# An antibody Fv against a Bacteroidota acid phosphatase

The target is a Bacteroidota protein of the HAD superfamily, subfamily IIIB (acid phosphatase), and the sequence may represent just one domain. The site spans helices, loops and a little strand, mostly in its C-terminal half.

Target sequence: MTISFDLDDTLIPGVKRFNTEPQTFLQKLCGIEKLRLGTIDLIQTLQAQGHTIFIYTTSFRKTRKIWWTFRSYGIKPDKIINQTIHEKILGENRKYYSKYPPAFAIDIHIDDSKGVEMEGNRFNFKTIIIAEDNPNWTEFILNTISA

Starting Fv: VH: DVQLQESGPSLVKPSQTLSLTCSVTGDSPYELPLSWIRKFPGNRLEYMGYVALTGATKYNPSLKSRISITRDTSKNQYYLDLNSVTTEDTATYYCANYGLTYWGQGTLVTVSA VL: DIVLTQSPATLSVTPGNSVSLSCRASQSVSNYLHWYQQKSHESPRLLIKYASTRESGIPSRFRGRGRGTRFRLSINSVETEDFGMYFCQQDNRFPFTFGGGTKLEIK

The two are predicted to dock like this:
Amino acid sequence: MTISFDLDDTLIPGVKRFNTEPQTFLQKLCGIEKLRLGTIDLIQTLQAQGHTIFIYTTSFRKTRKIWWTFRSYGIKPDKIINQTIHEKILGENRKYYSKYPPAFAIDIHIDDSKGVEMEGNRFNFKTIIIAEDNPNWTEFILNTISA
Amino acid sequence: DVQLQESGPSLVKPSQTLSLTCSVTGDSPYELPLSWIRKFPGNRLEYMGYVALTGATKYNPSLKSRISITRDTSKNQYYLDLNSVTTEDTATYYCANYGLTYWGQGTLVTVSA
Amino acid sequence: DIVLTQSPATLSVTPGNSVSLSCRASQSVSNYLHWYQQKSHESPRLLIKYASTRESGIPSRFRGRGRGTRFRLSINSVETEDFGMYFCQQDNRFPFTFGGGTKLEIK
Repeated sequence: MTISFDLDDTLIPGVKRFNTEPQTFLQKLCGIEKLRLGTIDLIQTLQAQGHTIFIYTTSFRKTRKIWWTFRSYGIKPDKIINQTIHEKILGENRKYYSKYPPAFAIDIHIDDSKGVEMEGNRFNFKTIIIAEDNPNWTEFILNTISA
Repeated sequence: DVQLQESGPSLVKPSQTLSLTCSVTGDSPYELPLSWIRKFPGNRLEYMGYVALTGATKYNPSLKSRISITRDTSKNQYYLDLNSVTTEDTATYYCANYGLTYWGQGTLVTVSA
Repeated sequence: DIVLTQSPATLSVTPGNSVSLSCRASQSVSNYLHWYQQKSHESPRLLIKYASTRESGIPSRFRGRGRGTRFRLSINSVETEDFGMYFCQQDNRFPFTFGGGTKLEIK
């Protein structure tokens, strides 16, 4: 299955706050963004189960920056979709969607936003929404995907 | 609104490749992730697969290595190829968007010696 | 593959009466169960998405309910234009699958 993750407020703290993975001194020195606690184990577990893992974000962060961020934690996403790639692939239709996982053959998109869930219902794509304060968010995802 | 139209031959001989085209037109000038579905005699529907805007595909395992779905980005057309057909592939073939909200009219393909 | 079993296979009804169609899934599909109508010589038409949400333009006499493995489509006060085939479809897990259909016909 191809599974995508949002970045901001899902895996990277923005306005939402959650516990984060420890950083090395070099990560801190280089200003590597903090990553939600449990992300490393979750992505590695899903990839070991044979799933393909994408990052799908509305931010304009360069894909190389996102790649470096995940690689510094020992994670290798299979593909990164930023806002620039989203707009290029959707073309003139980019105005109608904040995200459209079917354009990229994504089976399930994981996000923190109820707005993205509403888009999934409207445009017929599957989402898993995780709460800021859910300490069992990784187990919730694993159980939902295996069901 | 978006309109979908299937076209292609209505008769195919066993062992040949079934080839169909889906043309997308309408007021919206956008490209669609596009699905192919077929309806057998006796009203059984089968989801065959889809192609994403990137060209990535997902196929029903029942069709495995026989199916190919492609798109031509310059023509807003989508293609279904089904190899090595038998009489069991006789069906009405539909194209539809990913969400299955817009359907073509369907085209009957008969596989007969 | 998730098997969707529709019952009854044929349902005869006098216009004005109400009916209920059943769809059972071999494993949970959550609410990712959709209902389609197909009349003779027409393409399938989406009626209900996500078990219970009517598609735009669908009359209120069509109502869906259910979650998990058991789903129903109700048609209150059947009209002559409602006769035809009805299919349930799941998109919870690939490959997406359809039920065998229920034929709604005039009694």

All structures and outcomes here are computed rather than measured, so real binding may differ. HC and LC mark the antibody's heavy and light chains, each numbered sequentially, and unmarked residues belong to the target. Each round mutates the parent sequence, meaning the best design so far.

## The Pro102 patch and the light chain loops

Round 1 combines HC Tyr98Asn with LC Tyr32Phe. The original tyrosines rest against Pro102 and Lys126, respectively. The variant's predicted grip on the target loosens sharply. HC Asn98 keeps the Pro102 contact and adds hydrogen bonds to Tyr100 and the backbone of Phe123 and Asn124, while LC Phe32 still meets Lys126. The new bonds may not make up for a lost ring, though neither mutation is isolated.

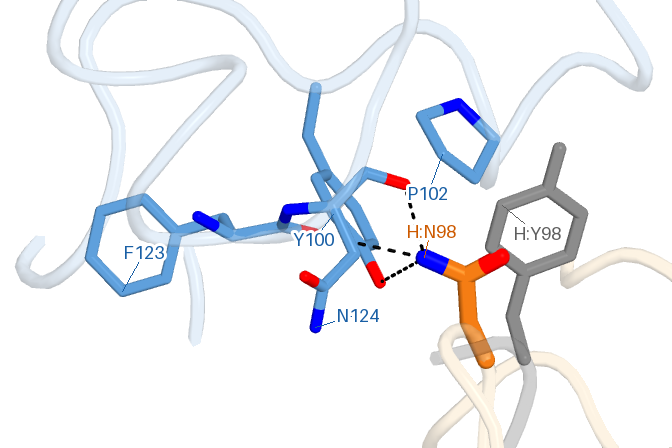
HC Tyr98Asn, with the old side chain gray, the new one orange, and target residues Tyr100, Pro102, Phe123 and Asn124 blue. In every panel, a dashed line is a polar contact in that particular model; the description keeps to bonds found in a majority of the models.

Round 2 tests LC Tyr50Gln/Asn92Arg. LC Tyr50 lies against Asn121 and hydrogen-bonds to Asn124 and the Gly120 backbone, while LC Asn92 bonds to Lys126. Per the model, the pair probably enhances recognition of the target, and it enters the parent sequence. LC Gln50 hydrogen-bonds to Asn121, and LC Arg92 reaches the Thr144 backbone. Nearby, LC Lys49, LC Asp91 and LC Arg93 gain bonds to Arg122, Lys126 and Ser146, respectively. This wider polar network may explain the joint gain.

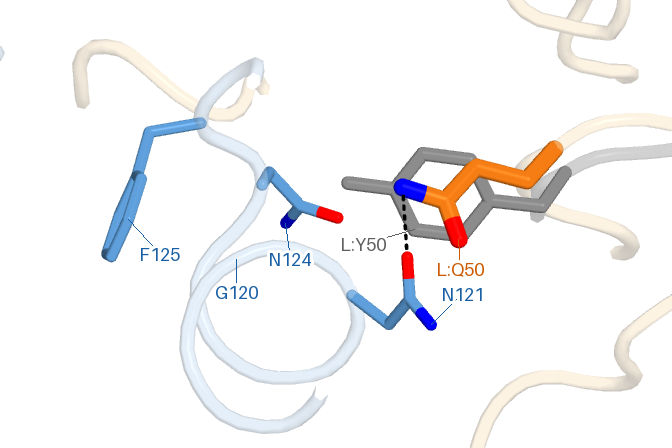
LC Tyr50Gln beside target Gly120, Asn121, Asn124 and Phe125.

Round 3 introduces HC Leu53Phe/Tyr98Ala and LC Arg92Lys, replacing residues that contact Ala103, Pro102 and the Thr144 backbone, respectively. Relative to the parent sequence, these mutations are predicted to make the Fv a far poorer binder. The model cannot place the variant reliably, so there are no contacts to explain the loss.

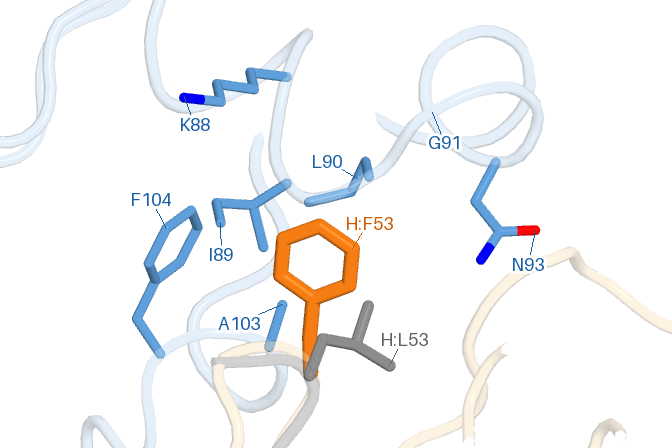
HC Leu53Phe overlaid on the parent sequence's pose, near target Ile89, Leu90, Asn93, Ala103 and Phe104.

Round 4 makes LC Phe94Leu, at a position with no consistent target contact. The computed grip tightens, and the mutation is carried forward. LC Leu94 only grazes Asp107, but HC Ala52 gains contact with Ala103, and HC Lys58 with Thr2 and Ala105. The smaller side chain may act indirectly, letting the neighbouring heavy chain loop settle.

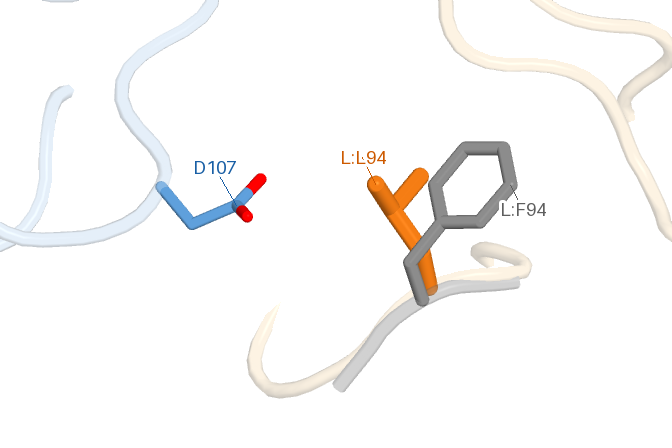
LC Phe94Leu near target Asp107.

## The heavy chain loops and the surface from Ile89 to Ala105

Round 5 tries HC Tyr50Met/Leu53Ser/Thr101Tyr. HC Tyr50 covers Ala105, HC Leu53 holds Ala103 through packing and a backbone hydrogen bond, and HC Thr101 brushes Asn124. Per the model, the set probably impairs recognition severely. HC Ser53 keeps the Ala103 contacts and HC Tyr101 leans on Asn124, but HC Met50 leaves Ala105 and merely skims Pro102. HC Ala52 also loses Ala103 and Phe104, so looser packing across this patch is a plausible cause.

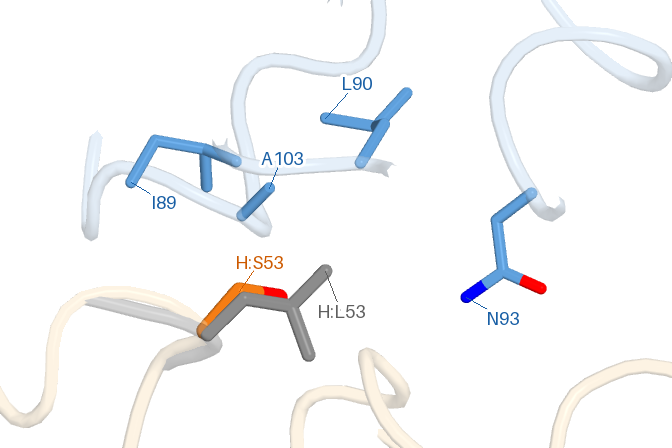
HC Leu53Ser with target Ile89, Leu90, Asn93 and Ala103.

Round 6 joins HC Pro33Leu/Tyr98Gln to LC Tyr32Trp. HC Pro33 sits against Tyr100 and Pro102, HC Tyr98 against Pro102, and LC Tyr32 against Lys126. The result is expected to be a much poorer binder than the parent sequence. LC Trp32 spreads onto Asn124 and Phe125, and HC Gln98 adds a bond to the Asn124 backbone. However, HC Leu33 misses Tyr100, and HC Ala52 again loses Ala103 and Phe104. Disturbed heavy chain packing may outweigh the additions.

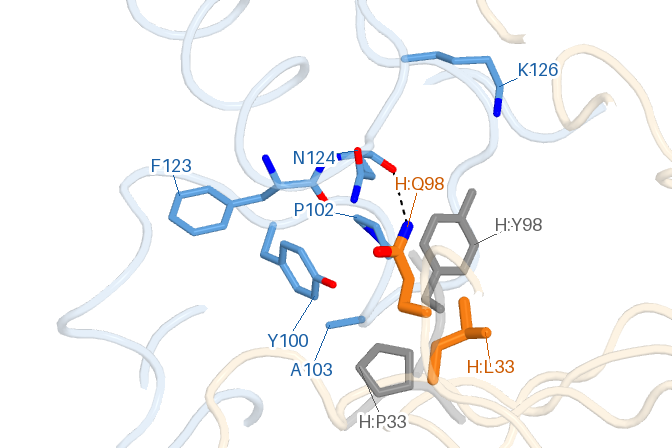
HC Pro33Leu/Tyr98Gln around target Tyr100, Pro102, Ala103 and Asn124.

Round 7 pairs HC Tyr98Ser, at the Pro102 contact, with LC Asp91Ser, at a residue whose backbone bonds to Lys126. The modelled grip loosens greatly. LC Ser91 preserves that bond, whereas HC Ser98 trades Pro102 for a hydrogen bond to Tyr100. Aromatic rings stack well on proline, and serine is probably too small to substitute.

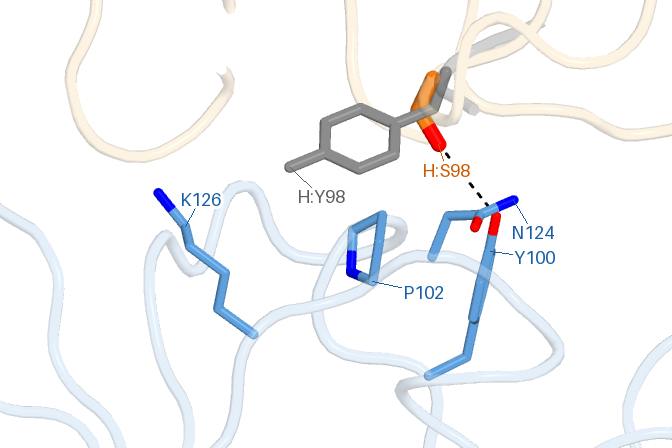
HC Tyr98Ser among target Tyr100, Pro102, Asn124 and Lys126.

Round 8 combines HC Tyr30Trp/Glu31Lys with LC Asp91Ser. HC Tyr30 lightly touches Asn93, while the backbones of HC Glu31 and LC Asp91 bond to Asn93 and Lys126, respectively. Per the model, recognition probably improves, and all three join the parent sequence. HC Trp30 and HC Lys31 make only glancing contacts around Asn93, LC Ser91 keeps its bond, and HC Leu53 gains Leu90. That hydrophobic contact or the removal of two negative charges may help, but no single mutation can take the credit.

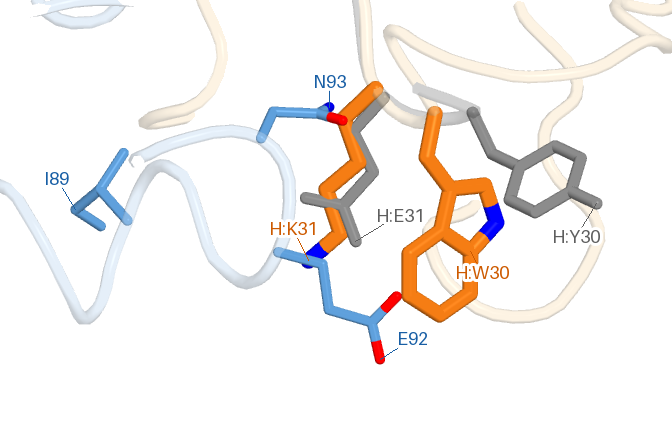
HC Tyr30Trp/Glu31Lys beside target Ile89, Glu92 and Asn93.

## Around Lys126, Pro102 and the C-terminus

Round 9 tests LC Tyr32Trp alone, enlarging the ring that lies on Lys126. The Fv is predicted to be a roughly equivalent binder, and the parent sequence stays. LC Trp32 adds Asn124 and Phe125, but LC Lys49 and LC Arg93 lose bonds to the backbone of Asn121 and Ser146. The gains and losses may cancel.

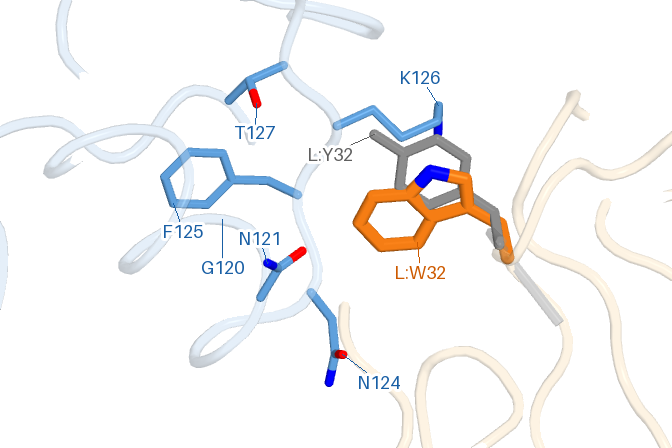
LC Tyr32Trp near target Asn121, Asn124, Phe125 and Lys126.

Round 10 makes HC Tyr98Leu, swapping the ring on Pro102 for an aliphatic side chain. The predicted grip becomes far looser. HC Leu98 still meets Pro102, though HC Ala52 loses Phe104. This isolated mutation suggests that hydrophobicity is not enough, and that tyrosine's size and flat shape matter.

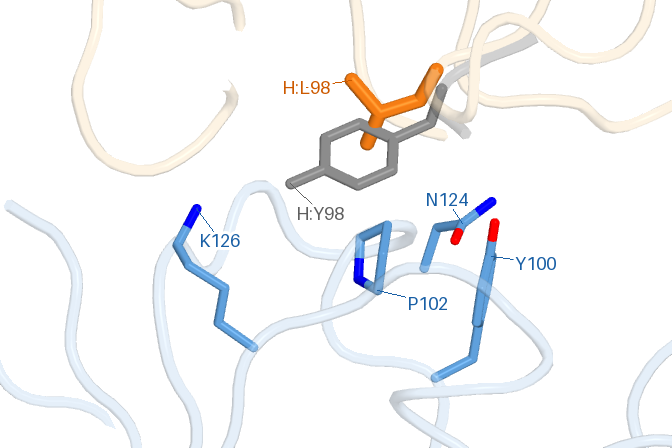
HC Tyr98Leu with target Tyr100, Pro102, Asn124 and Lys126.

Round 11 introduces LC Gln50Tyr/Ser91Asn/Arg93Phe. LC Gln50 contacts Asn121, LC Ser91 bonds to Lys126, and LC Arg93 bonds to the backbone of Ile145, Ser146 and Ala147. Per the model, the combination probably impairs recognition. LC Tyr50 meets Asn121 and Asn124, and LC Asn91 keeps the backbone bond, but LC Phe93 only brushes Ile145 and Ala147. Its ring cannot donate arginine's hydrogen bonds to the target's tail, which likely contributes.

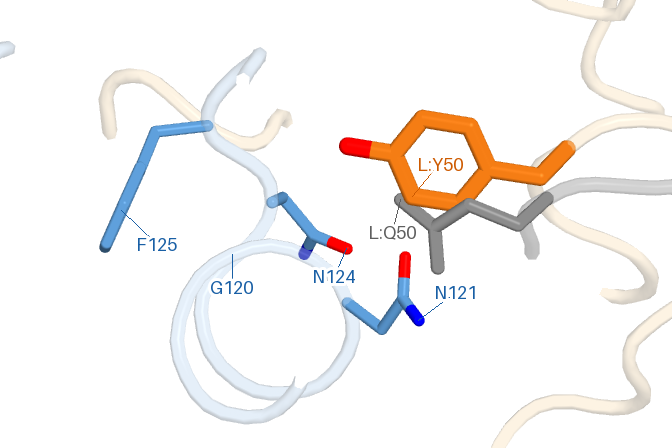
LC Gln50Tyr beside target Gly120, Asn121, Asn124 and Phe125.

Round 12 tries LC Tyr32Asp, placing an acid where the ring meets Lys126. Relative to the parent sequence, the Fv is a poorer binder in the prediction. LC Asp32 scarcely reaches Lys126 and forms no salt bridge, and LC Gln50 loses its packing against Asn121. Here a ring along the lysine seems worth more than an opposite charge.

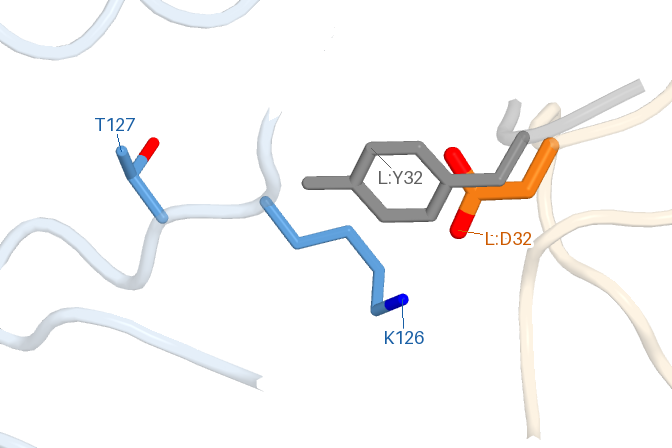
LC Tyr32Asp near target Lys126 and Thr127.

## The loop carrying Ala105 and Asp107

Round 13 combines HC Lys58Arg with LC Tyr32Asp. HC Lys58 hydrogen-bonds to Thr2, rests on Ala105 and forms a salt bridge with Asp107, while LC Tyr32 meets Lys126. The computed grip loosens sharply. HC Arg58 keeps the salt bridge, but loses Thr2 and exchanges packing on Ala105 for a bond to its backbone. The drop exceeds that of LC Tyr32Asp alone, suggesting that arginine fits less well than lysine despite the same charge.

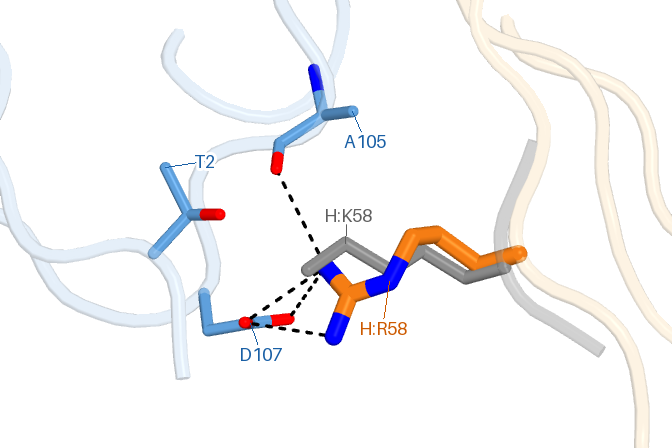
HC Lys58Arg with target Thr2, Ala105 and Asp107.

Round 14 pairs HC Tyr50Met with LC Leu94Lys. The tyrosine covers Ala105, and the leucine grazes Asp107. Per the model, recognition probably suffers. LC Lys94 gains a salt bridge to Asp107, while HC Met50 again leaves Ala105. The lost aromatic packing may cost more than the ion pair returns, although the lysine could also be unfavorable.

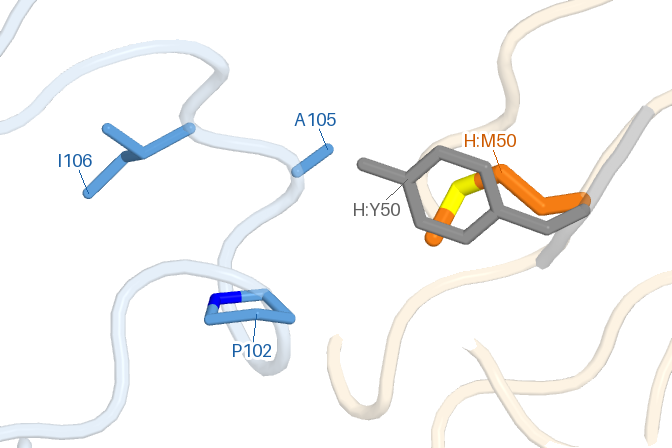
HC Tyr50Met near target Pro102, Ala105 and Ile106.

## The whole interface

The best design carries HC Tyr30Trp/Glu31Lys and LC Tyr50Gln/Asp91Ser/Asn92Arg/Phe94Leu. It is predicted to bind far better than the starting Fv, with a confidently modelled interface.

Final Fv: VH: DVQLQESGPSLVKPSQTLSLTCSVTGDSPWKLPLSWIRKFPGNRLEYMGYVALTGATKYNPSLKSRISITRDTSKNQYYLDLNSVTTEDTATYYCANYGLTYWGQGTLVTVSA VL: DIVLTQSPATLSVTPGNSVSLSCRASQSVSNYLHWYQQKSHESPRLLIKQASTRESGIPSRFRGRGRGTRFRLSINSVETEDFGMYFCQQSRRLPFTFGGGTKLEIK

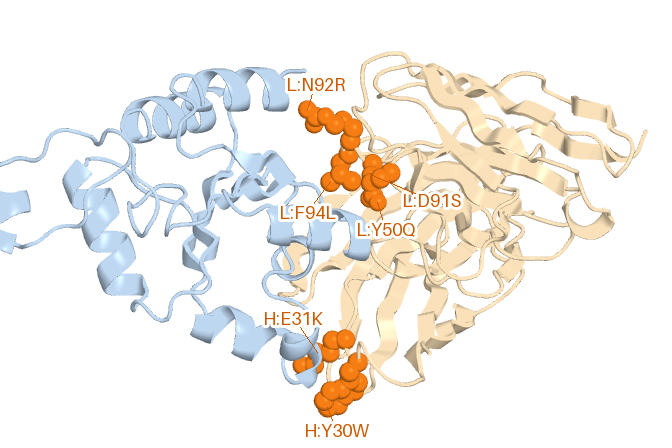
The final complex, with the target pale blue, the binder pale orange, and side chains changed from the start as orange spheres.

The predictions favor close heavy chain packing from Tyr100 to Ala105. That means tyrosines at HC 98 and HC 50, supported by compact HC Pro33 and HC Ala52. HC Leu53 and HC Thr54 add backbone bonds to Ala103 and contact with Ile89, while HC Lys58 links Thr2, Ala105 and Asp107.

On the light chain, they favor tyrosine or tryptophan at LC 32 and leucine over phenylalanine at LC 94. Less directly, they support LC Gln50 beside Asn121 and arginines at LC 92 and LC 93 to bond with the C-terminal backbone. They argue against replacing HC Tyr98, placing arginine at HC 58, or trading aromatic packing for extra hydrogen bonds or charge pairs.